# Antibody recognition of a Rhizobium DUF4440 domain-containing protein

This site on the Rhizobium DUF4440 domain-containing protein poses a mixed chemical problem: an antibody must accommodate acidic and basic side chains, nonpolar groups and exposed loop backbone, all close together. Every structure and effect described here is a computational prediction, with no experiment behind it.

Target sequence: MTVEYELLEAERALYDAMVRKDIGALEGILHSDLIFVHSTALVEDRPAYLASVAANRYRYESIVPRPGGITRAYGDFALMSAEVDMNATLHVQVVLGWVREASRWLLVLRHAARIP

Starting Fv: VH: DVQLQESGPSLVKPSQTLSLTCSVTGDSSSVKVLSWIRKFPGNRLEYMGFVRNSRRKFYNPSLKSRISITRDTSKNQYYLDLNSVTTEDTATYYCANDILDYWGQGTLVTVSA VL: DIVLTQSPATLSVTPGNSVSLSCRASQSITNALHWYQQKSHESPRLLIKYAKTLESGIPSRFSGSGSGTDFTLSINSVETEDFGMYFCQQVYYQLTTFGGGTKLEIK

Here is the predicted structure of the unmutated complex.
């Protein structure tokens, strides 16, 4: 499986965990240095984001990347960029940053910006 | 408004390469990602892949080594090449945008000796 | 691959009556399902995104429902222009797949 397909699988796992509010899955995906930027410009680190999910602060029905995304790998670091539909009605540009540690891709950056 | 139009041969022989062009006219800047879809006899639809640019592509794994999707930004044209075709590649081929809300008219390609 | 099974394969209806078309996914896809109409000699037309969001310009007699694995397209008071093929599409994974279609025909 190519690095691109590994990252696409990691991305899908992230979005599934966000939709399901699966704290255990998120703990396995989120890097300790996470910077999570919401489309509202709210910024959370890993403990804050996990606490927010546990408190049901965010509700996602679906998170679906549109075709046309990009993946760039730089050794153990990678960037992904895609337009994403959230809950059918919110259209955002998303950048994900990943680091590979112990053969696992861990999320260090998620940045969303609304597409008007 | 944007318009998508497929063009290319309607008949291709087995083992040859099927080559199609999608031309984008009108508001061509609204088409940033171009997808190819085919419809087989019997109404089965198959997503073939997309291109945004030379470094942003996706191909259906079932077609992996046989397919190439490219673009020429200066001509607002996108290309599908499918190598080593068989009669099972007979289908109507469509180009469409990223979320498949704009489709071309489709072009029937028959693969026959 | 996610398999989408549409039923029935053919549905005959008298104009003015209402119908429901089924699409079942082989695994949960949340609400990430679209519906298309394709009339003879035309390209597919997007009707509904994400199970229930009606596309601009689509008549309100079309509606969608469902989530997870079971989805329904409903047409209230079918008009003669509605006859043709209907396809569902999952967009949950990057490799999008389509159902086998339901033919809506005049009774």
């Amino acid at each position: 499986m190519t690095v691109e397909y590994e990252l696409l699988e990691a991305e899908r796992a992230l979005y599934d965990a966000m939709v399901r509010k699966d704290i255990g899955a998120l703990e396995g995906i989120l890097h300790s240095d996470l910077i999570f930027v919401h489309s509202t410009a709210l910024v959370e680190d890993r403990p804050a984001y996990l606490a927010s999910v546990a408190a049901n602060r965010y509700r996602y029905e679906s998170i679906v990347p549109r075709p046309g995304g990009i993946t760039r790998a730089y050794g153990d670091f990678a960037l992904m960029s895609a337009e994403v539909d959230m809950n059918a009605t919110l259209h955002v540009q998303v950048v994900l940053g990943w680091v590979r540690e112990a053969s696992r891709w861990l999320l260090v950056l998620r940045h969303a910006a609304r597409i008007p | 408004d944007v318009q998508l139009q497929e063009s290319g041969p309607s008949l291709v022989k087995p083992s040859q390469t099927l080559s199609l062009t999608c031309s984008v006219t009108g508001d061509s800047s609204s088409v940033k990602v171009l997808s190819w879809i085919r419809k087989f006899p019997g109404n089965r639809l198959e997503y073939m892949g997309f291109v945004r640019n030379s470094r942003r592509k996706f191909y259906n794994p079932s077609l992996k080594s046989r397919i190439s999707i490219t673009r020429d930004t200066s001509k607002n044209q996108y290309y599908l090449d499918l190598n080593s075709v068989t009669t099972e590649d007979t289908a109507t081929y469509y180009c469409a945008n990223d979320i498949l809300d704009y489709w071309g008219q489709g072009t029937l390609v028959t693969v026959s000796a | 691959d996610i398999v989408l099974t549409q039923s029935p394969a053919t549905l005959s209806v008298t104009p003015g009556n209402s119908v429901s078309l089924s699409c079942r996914a082989s695994q949960s896809i949340t609400n990430a399902l679209h519906w298309y109409q394709q009339k003879s000699h035309e390209s597919p037309r997007l009707l509904i995104k994400y199970a229930k969001t009606l596309e601009s310009g689509i008549p309100s007699r079309f509606s969608g429902s469902g989530s997870g694995t079971d989805f329904t397209l409903s047409i209230n008071s079918v008009e003669t222009e509605d006859f043709g093929m209907y396809f569902c599409q999952q967009v949950y994974y990057q490799l999008t797949t389509f159902g086998g279609g339901t033919k809506l025909e005049i009774k």

HC and LC mark the antibody's heavy and light chains, each numbered sequentially. Residues without a chain label belong to the target. The parent is the best design at each stage.

## 1. HC D98A

HC Asp98, in CDR-H3, forms a salt bridge with Arg66 but lies near the like-charged Glu83. Alanine leaves predicted affinity about the same. It only grazes Pro67, and the lost attraction may be offset by relief from repulsion. The parent is kept.

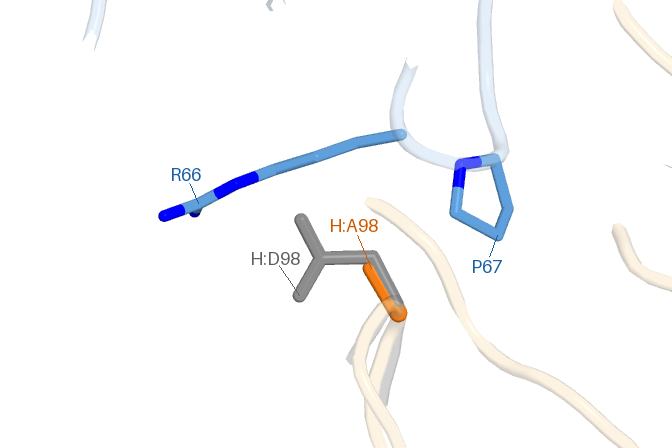
HC D98A beside Arg66 and Pro67, with the old side chain gray, the new one orange and target residues blue. In every panel, a dashed line is a polar contact in that particular model; some don't hold up in repeat predictions, and the text doesn't count them.

## 2. LC Y93R

LC Tyr93, in CDR-L3, rests against the helical residue Arg12. With arginine here, predicted affinity falls sharply, and the mutant is discarded. No reliable pose emerges, but replacing an aromatic contact with a positive charge beside Arg12 plausibly causes repulsion.

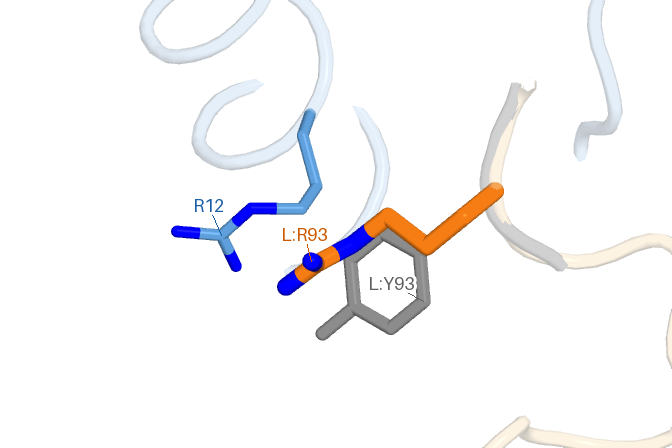
LC Y93R with Arg12.

## 3. HC F50Y

HC Phe50, in CDR-H2, lies against the loop residues Pro67 and Gly68. Predicted affinity rises with tyrosine, and this mutant becomes the parent. The ring keeps both contacts and adds a hydrogen bond to the Gly68 backbone, which glycine leaves accessible. That bond probably explains the gain, which comes despite loss of the salt bridge between HC Asp98 and Arg66.

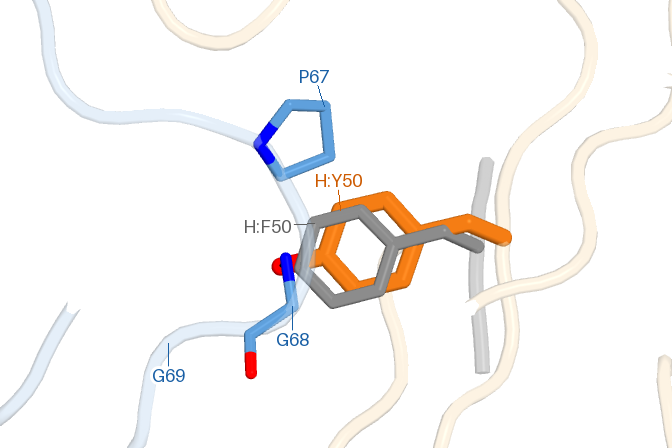
HC F50Y beside Pro67, Gly68 and Gly69.

## 4. LC Y50L

LC Tyr50, in CDR-L2, contacts Val64, Asp85 and Ala88 and hydrogen-bonds to Asp85. The leucine mutant is less likely to bind, by the model, and is dropped. Leucine still reaches Val64 and Ala88 but loses Asp85. This loss apparently outweighs the restored HC Asp98 salt bridge and new packing of LC Tyr92 against Asp16.

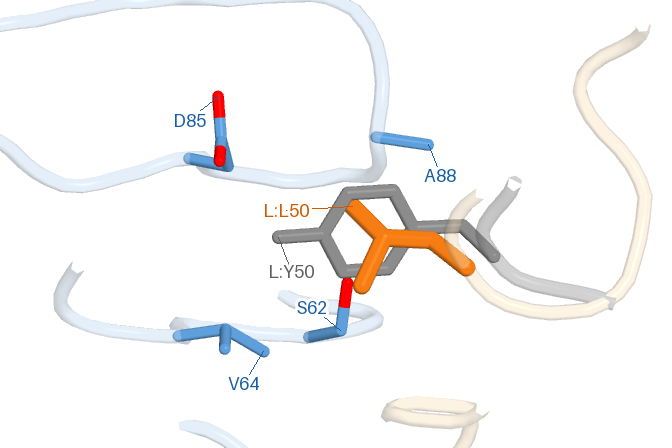
LC Y50L with Ser62, Val64, Asp85 and Ala88.

## 5. HC I99D

HC Ile99, in CDR-H3, leans on Arg66. Aspartate causes a large fall in predicted affinity, so isoleucine stays. The complex cannot be placed with confidence. Although a salt bridge might seem possible, the position probably needs nonpolar contact with the arginine, and partly burying a carboxylate is costly.

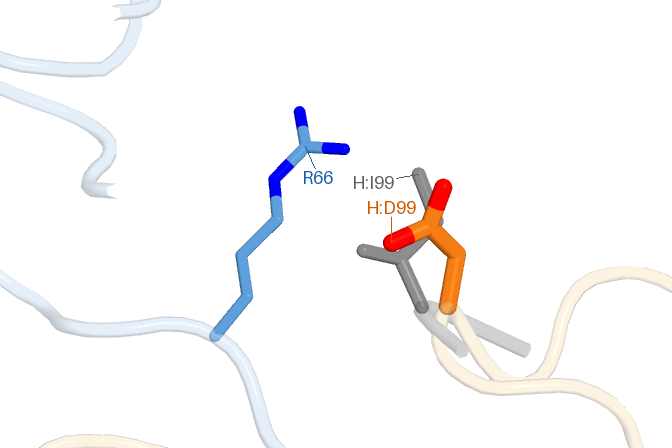
HC I99D with Arg66.

## 6. HC Y50R

HC Tyr50 covers Pro67 and Gly68 and bonds to the Gly68 backbone. Predicted affinity falls when arginine replaces it, and the parent stands. Arginine retains only the Pro67 contact. Its neighbours also shift: HC Val33 loses Pro67, HC Arg52 moves from Gly68 to Ile70, and HC Arg56 bonds to the Thr71 backbone. A flexible cation seems to fit this loop less well than a hydroxyl-bearing ring.

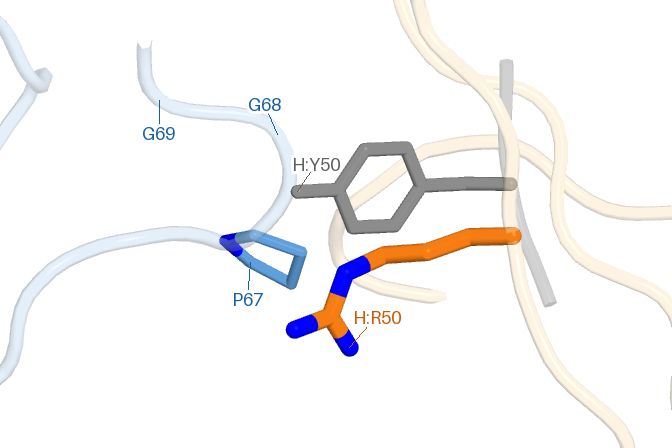
HC Y50R beside Pro67, Gly68 and Gly69.

## 7. LC Y92E

LC Tyr92, in CDR-L3, lies against Arg12, bonds to it through its own backbone, and also hydrogen-bonds to Asp16. By the model, the glutamate mutant is far less likely to bind, and it is set aside. Its pose is uncertain, though losing the ring and bringing negative charge near Asp16 are both reasonable explanations.

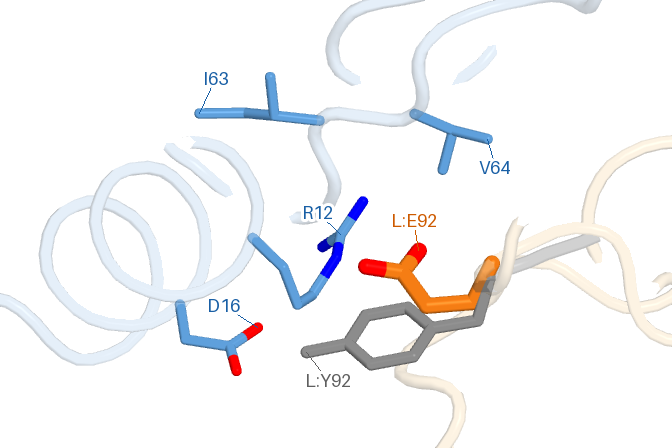
LC Y92E laid onto the parent's pose, with Arg12, Asp16, Ile63 and Val64.

## 8. LC T53I

LC Thr53, in CDR-L2, makes only glancing contact with Ala88. Isoleucine raises predicted affinity and is carried forward. It merely brushes Ala88 and Thr89, while elsewhere LC Gln94 comes to rest on Leu8. The local contacts do not clearly explain the gain.

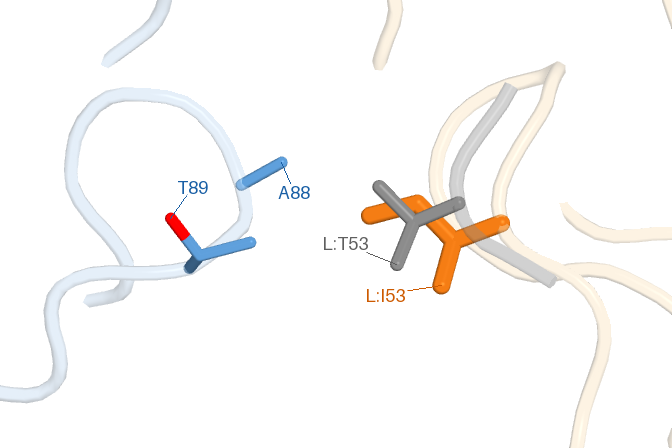
LC T53I near Ala88 and Thr89.

## 9. LC Q94W

LC Gln94, in CDR-L3, touches Leu8 on the target's N-terminal helix. Predicted affinity rises greatly with tryptophan, giving a new parent. The indole spans Tyr5, Leu8 and Glu9. In addition, the framework residue HC Pro61 meets Tyr5, and LC Tyr93 gains packing and a hydrogen bond with Glu9. The broad ring probably fills space that glutamine leaves open and helps seat neighbouring residues on the helix.

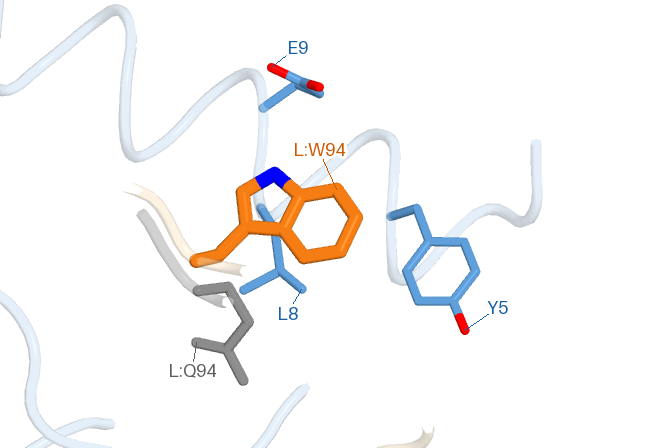
LC Q94W with Tyr5, Leu8 and Glu9.

## 10. HC I99V

This substitution shortens HC Ile99, which contacts Arg66, by one carbon. Predicted affinity is essentially unchanged, and isoleucine is retained. Valine still meets Arg66. Taken with the aspartate mutant, this suggests that nonpolar character matters more here than exact length.

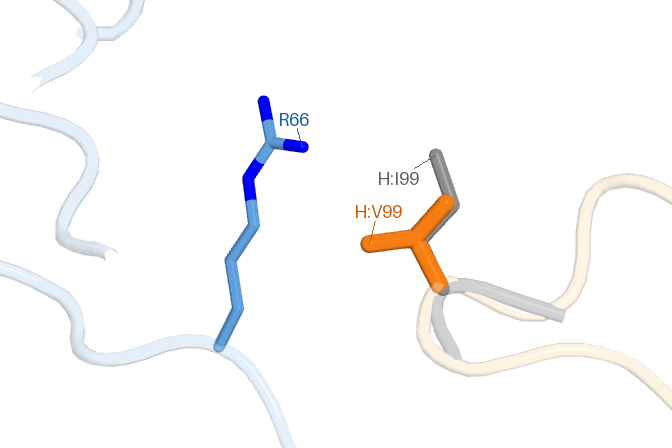
HC I99V with Arg66.

## 11. LC W94E

LC Trp94 lies across Tyr5, Leu8 and Glu9. Glutamate lowers predicted affinity steeply and is not adopted. It scarcely reaches Leu8. Across the interface, HC Tyr50 loses a hydrogen bond that the parent makes to the Gly69 backbone, HC Val33 loses Gly68, and HC Arg56 trades Ile70 for Gly68. Lost helix packing, perhaps with repulsion from Glu9, appears to unsettle the heavy chain too.

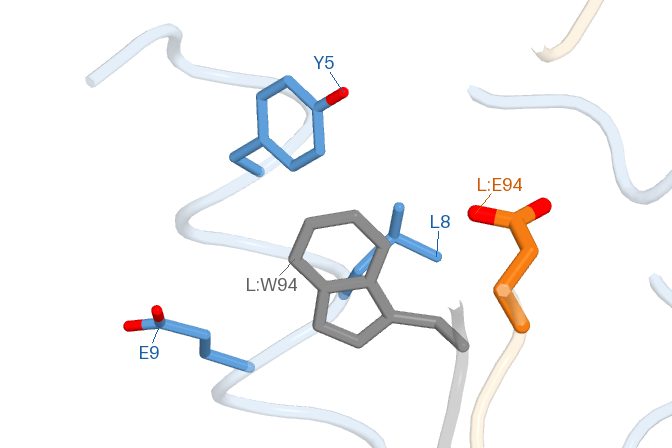
LC W94E with Tyr5, Leu8 and Glu9.

## 12. LC I53M

LC Ile53 sits just within reach of Ala88 and Thr89. The methionine mutant is about as likely to bind as the parent, by the model, so isoleucine remains. Methionine packs more fully against both residues, but the cost of ordering its flexible chain may cancel any benefit.

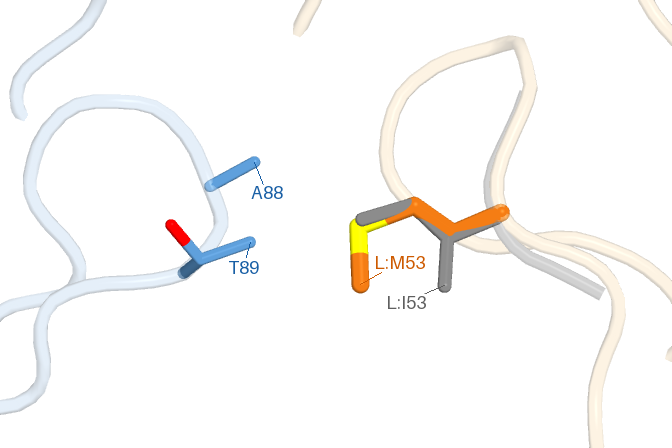
LC I53M near Ala88 and Thr89.

## 13. LC N31Q

LC Asn31, in CDR-L1, hydrogen-bonds to Ser62. Predicted affinity holds steady with glutamine, and the parent is kept. The longer amide preserves the bond and adds packing against Ser62, suggesting that either length serves.

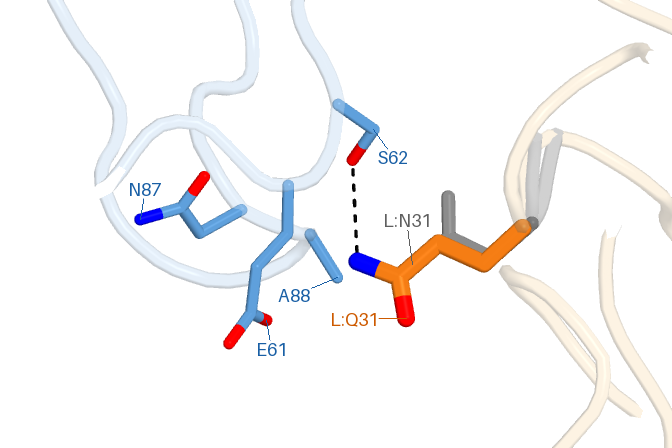
LC N31Q with Glu61, Ser62, Asn87 and Ala88.

## 14. LC W94D

Aspartate replaces the LC Trp94 ring that covers Tyr5, Leu8 and Glu9. A large drop in predicted affinity follows, and tryptophan stays. Aspartate hardly contacts Leu8, HC Phe58 leaves Tyr5, HC Val33 leaves Gly68, and the bond from HC Tyr50 to Gly69 disappears. Since both acids and glutamine fare much worse than tryptophan, missing aromatic surface is the likely common cause, with charge possibly adding to it.

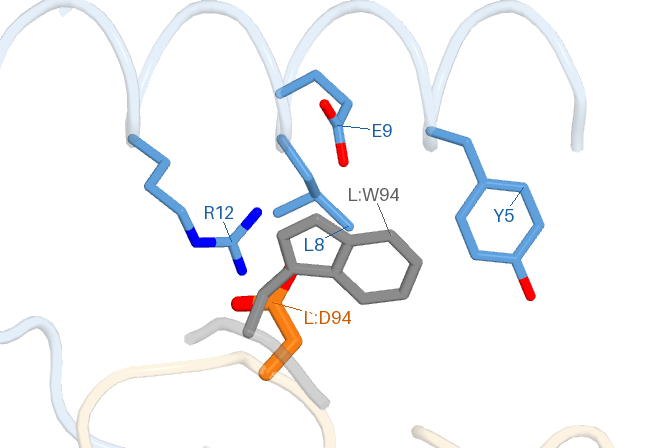
LC W94D with Tyr5, Leu8, Glu9 and Arg12.

## 15. HC K32Y

HC Lys32, in CDR-H1, has no persistent contact with the target. Tyrosine makes no appreciable difference to predicted affinity, and lysine is kept. The ring also finds no stable partner, which probably explains the tolerance.

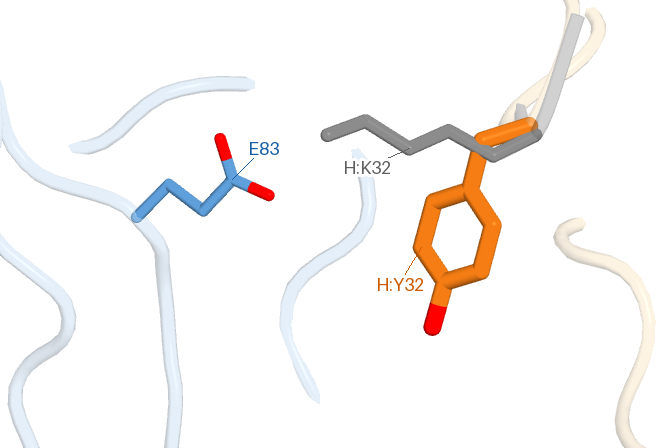
HC K32Y with Glu83.

## What the target asks of a binder

The best design is HC F50Y/LC T53I/LC Q94W. Its predicted affinity is far above that of the starting Fv, and its interface is modelled with confidence.

Final Fv: VH: DVQLQESGPSLVKPSQTLSLTCSVTGDSSSVKVLSWIRKFPGNRLEYMGYVRNSRRKFYNPSLKSRISITRDTSKNQYYLDLNSVTTEDTATYYCANDILDYWGQGTLVTVSA VL: DIVLTQSPATLSVTPGNSVSLSCRASQSITNALHWYQQKSHESPRLLIKYAKILESGIPSRFSGSGSGTDFTLSINSVETEDFGMYFCQQVYYWLTTFGGGTKLEIK

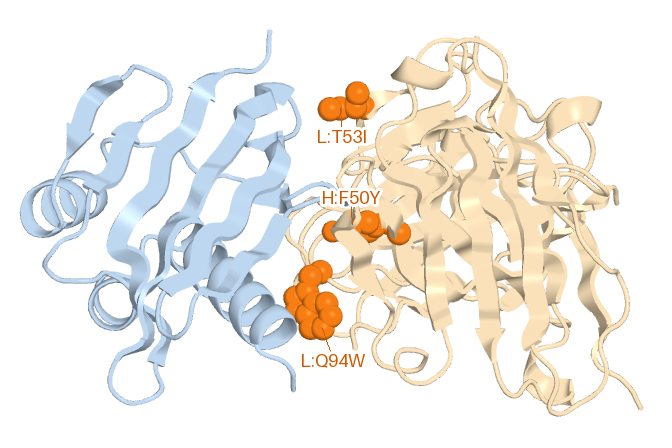
The final complex, with the target pale blue, the binder pale orange and side chains that differ from the start as orange spheres.

The predictions favor an aromatic CDR-L3 along the N-terminal helix: LC Trp94 over Tyr5, Leu8 and Glu9, LC Tyr93 against Glu9 and Arg12, and LC Tyr92 against Arg12 and Asp16. Elsewhere they favor tyrosines that both pack and hydrogen-bond, with HC Tyr50 on the loop from Pro67 to Gly69 and LC Tyr50 at Asp85. Nonpolar side chains suit HC position 99 (isoleucine or valine) and LC position 53 (isoleucine or methionine), while either amide at LC position 31 serves Ser62.

The predictions disfavor exchanging the aromatic contacts for smaller or charged side chains, or HC Ile99 for an acid, even where an opposite charge lies nearby. The one starting salt bridge appears dispensable, so the modelled preference on this charged surface is for close packing supported by hydrogen bonds.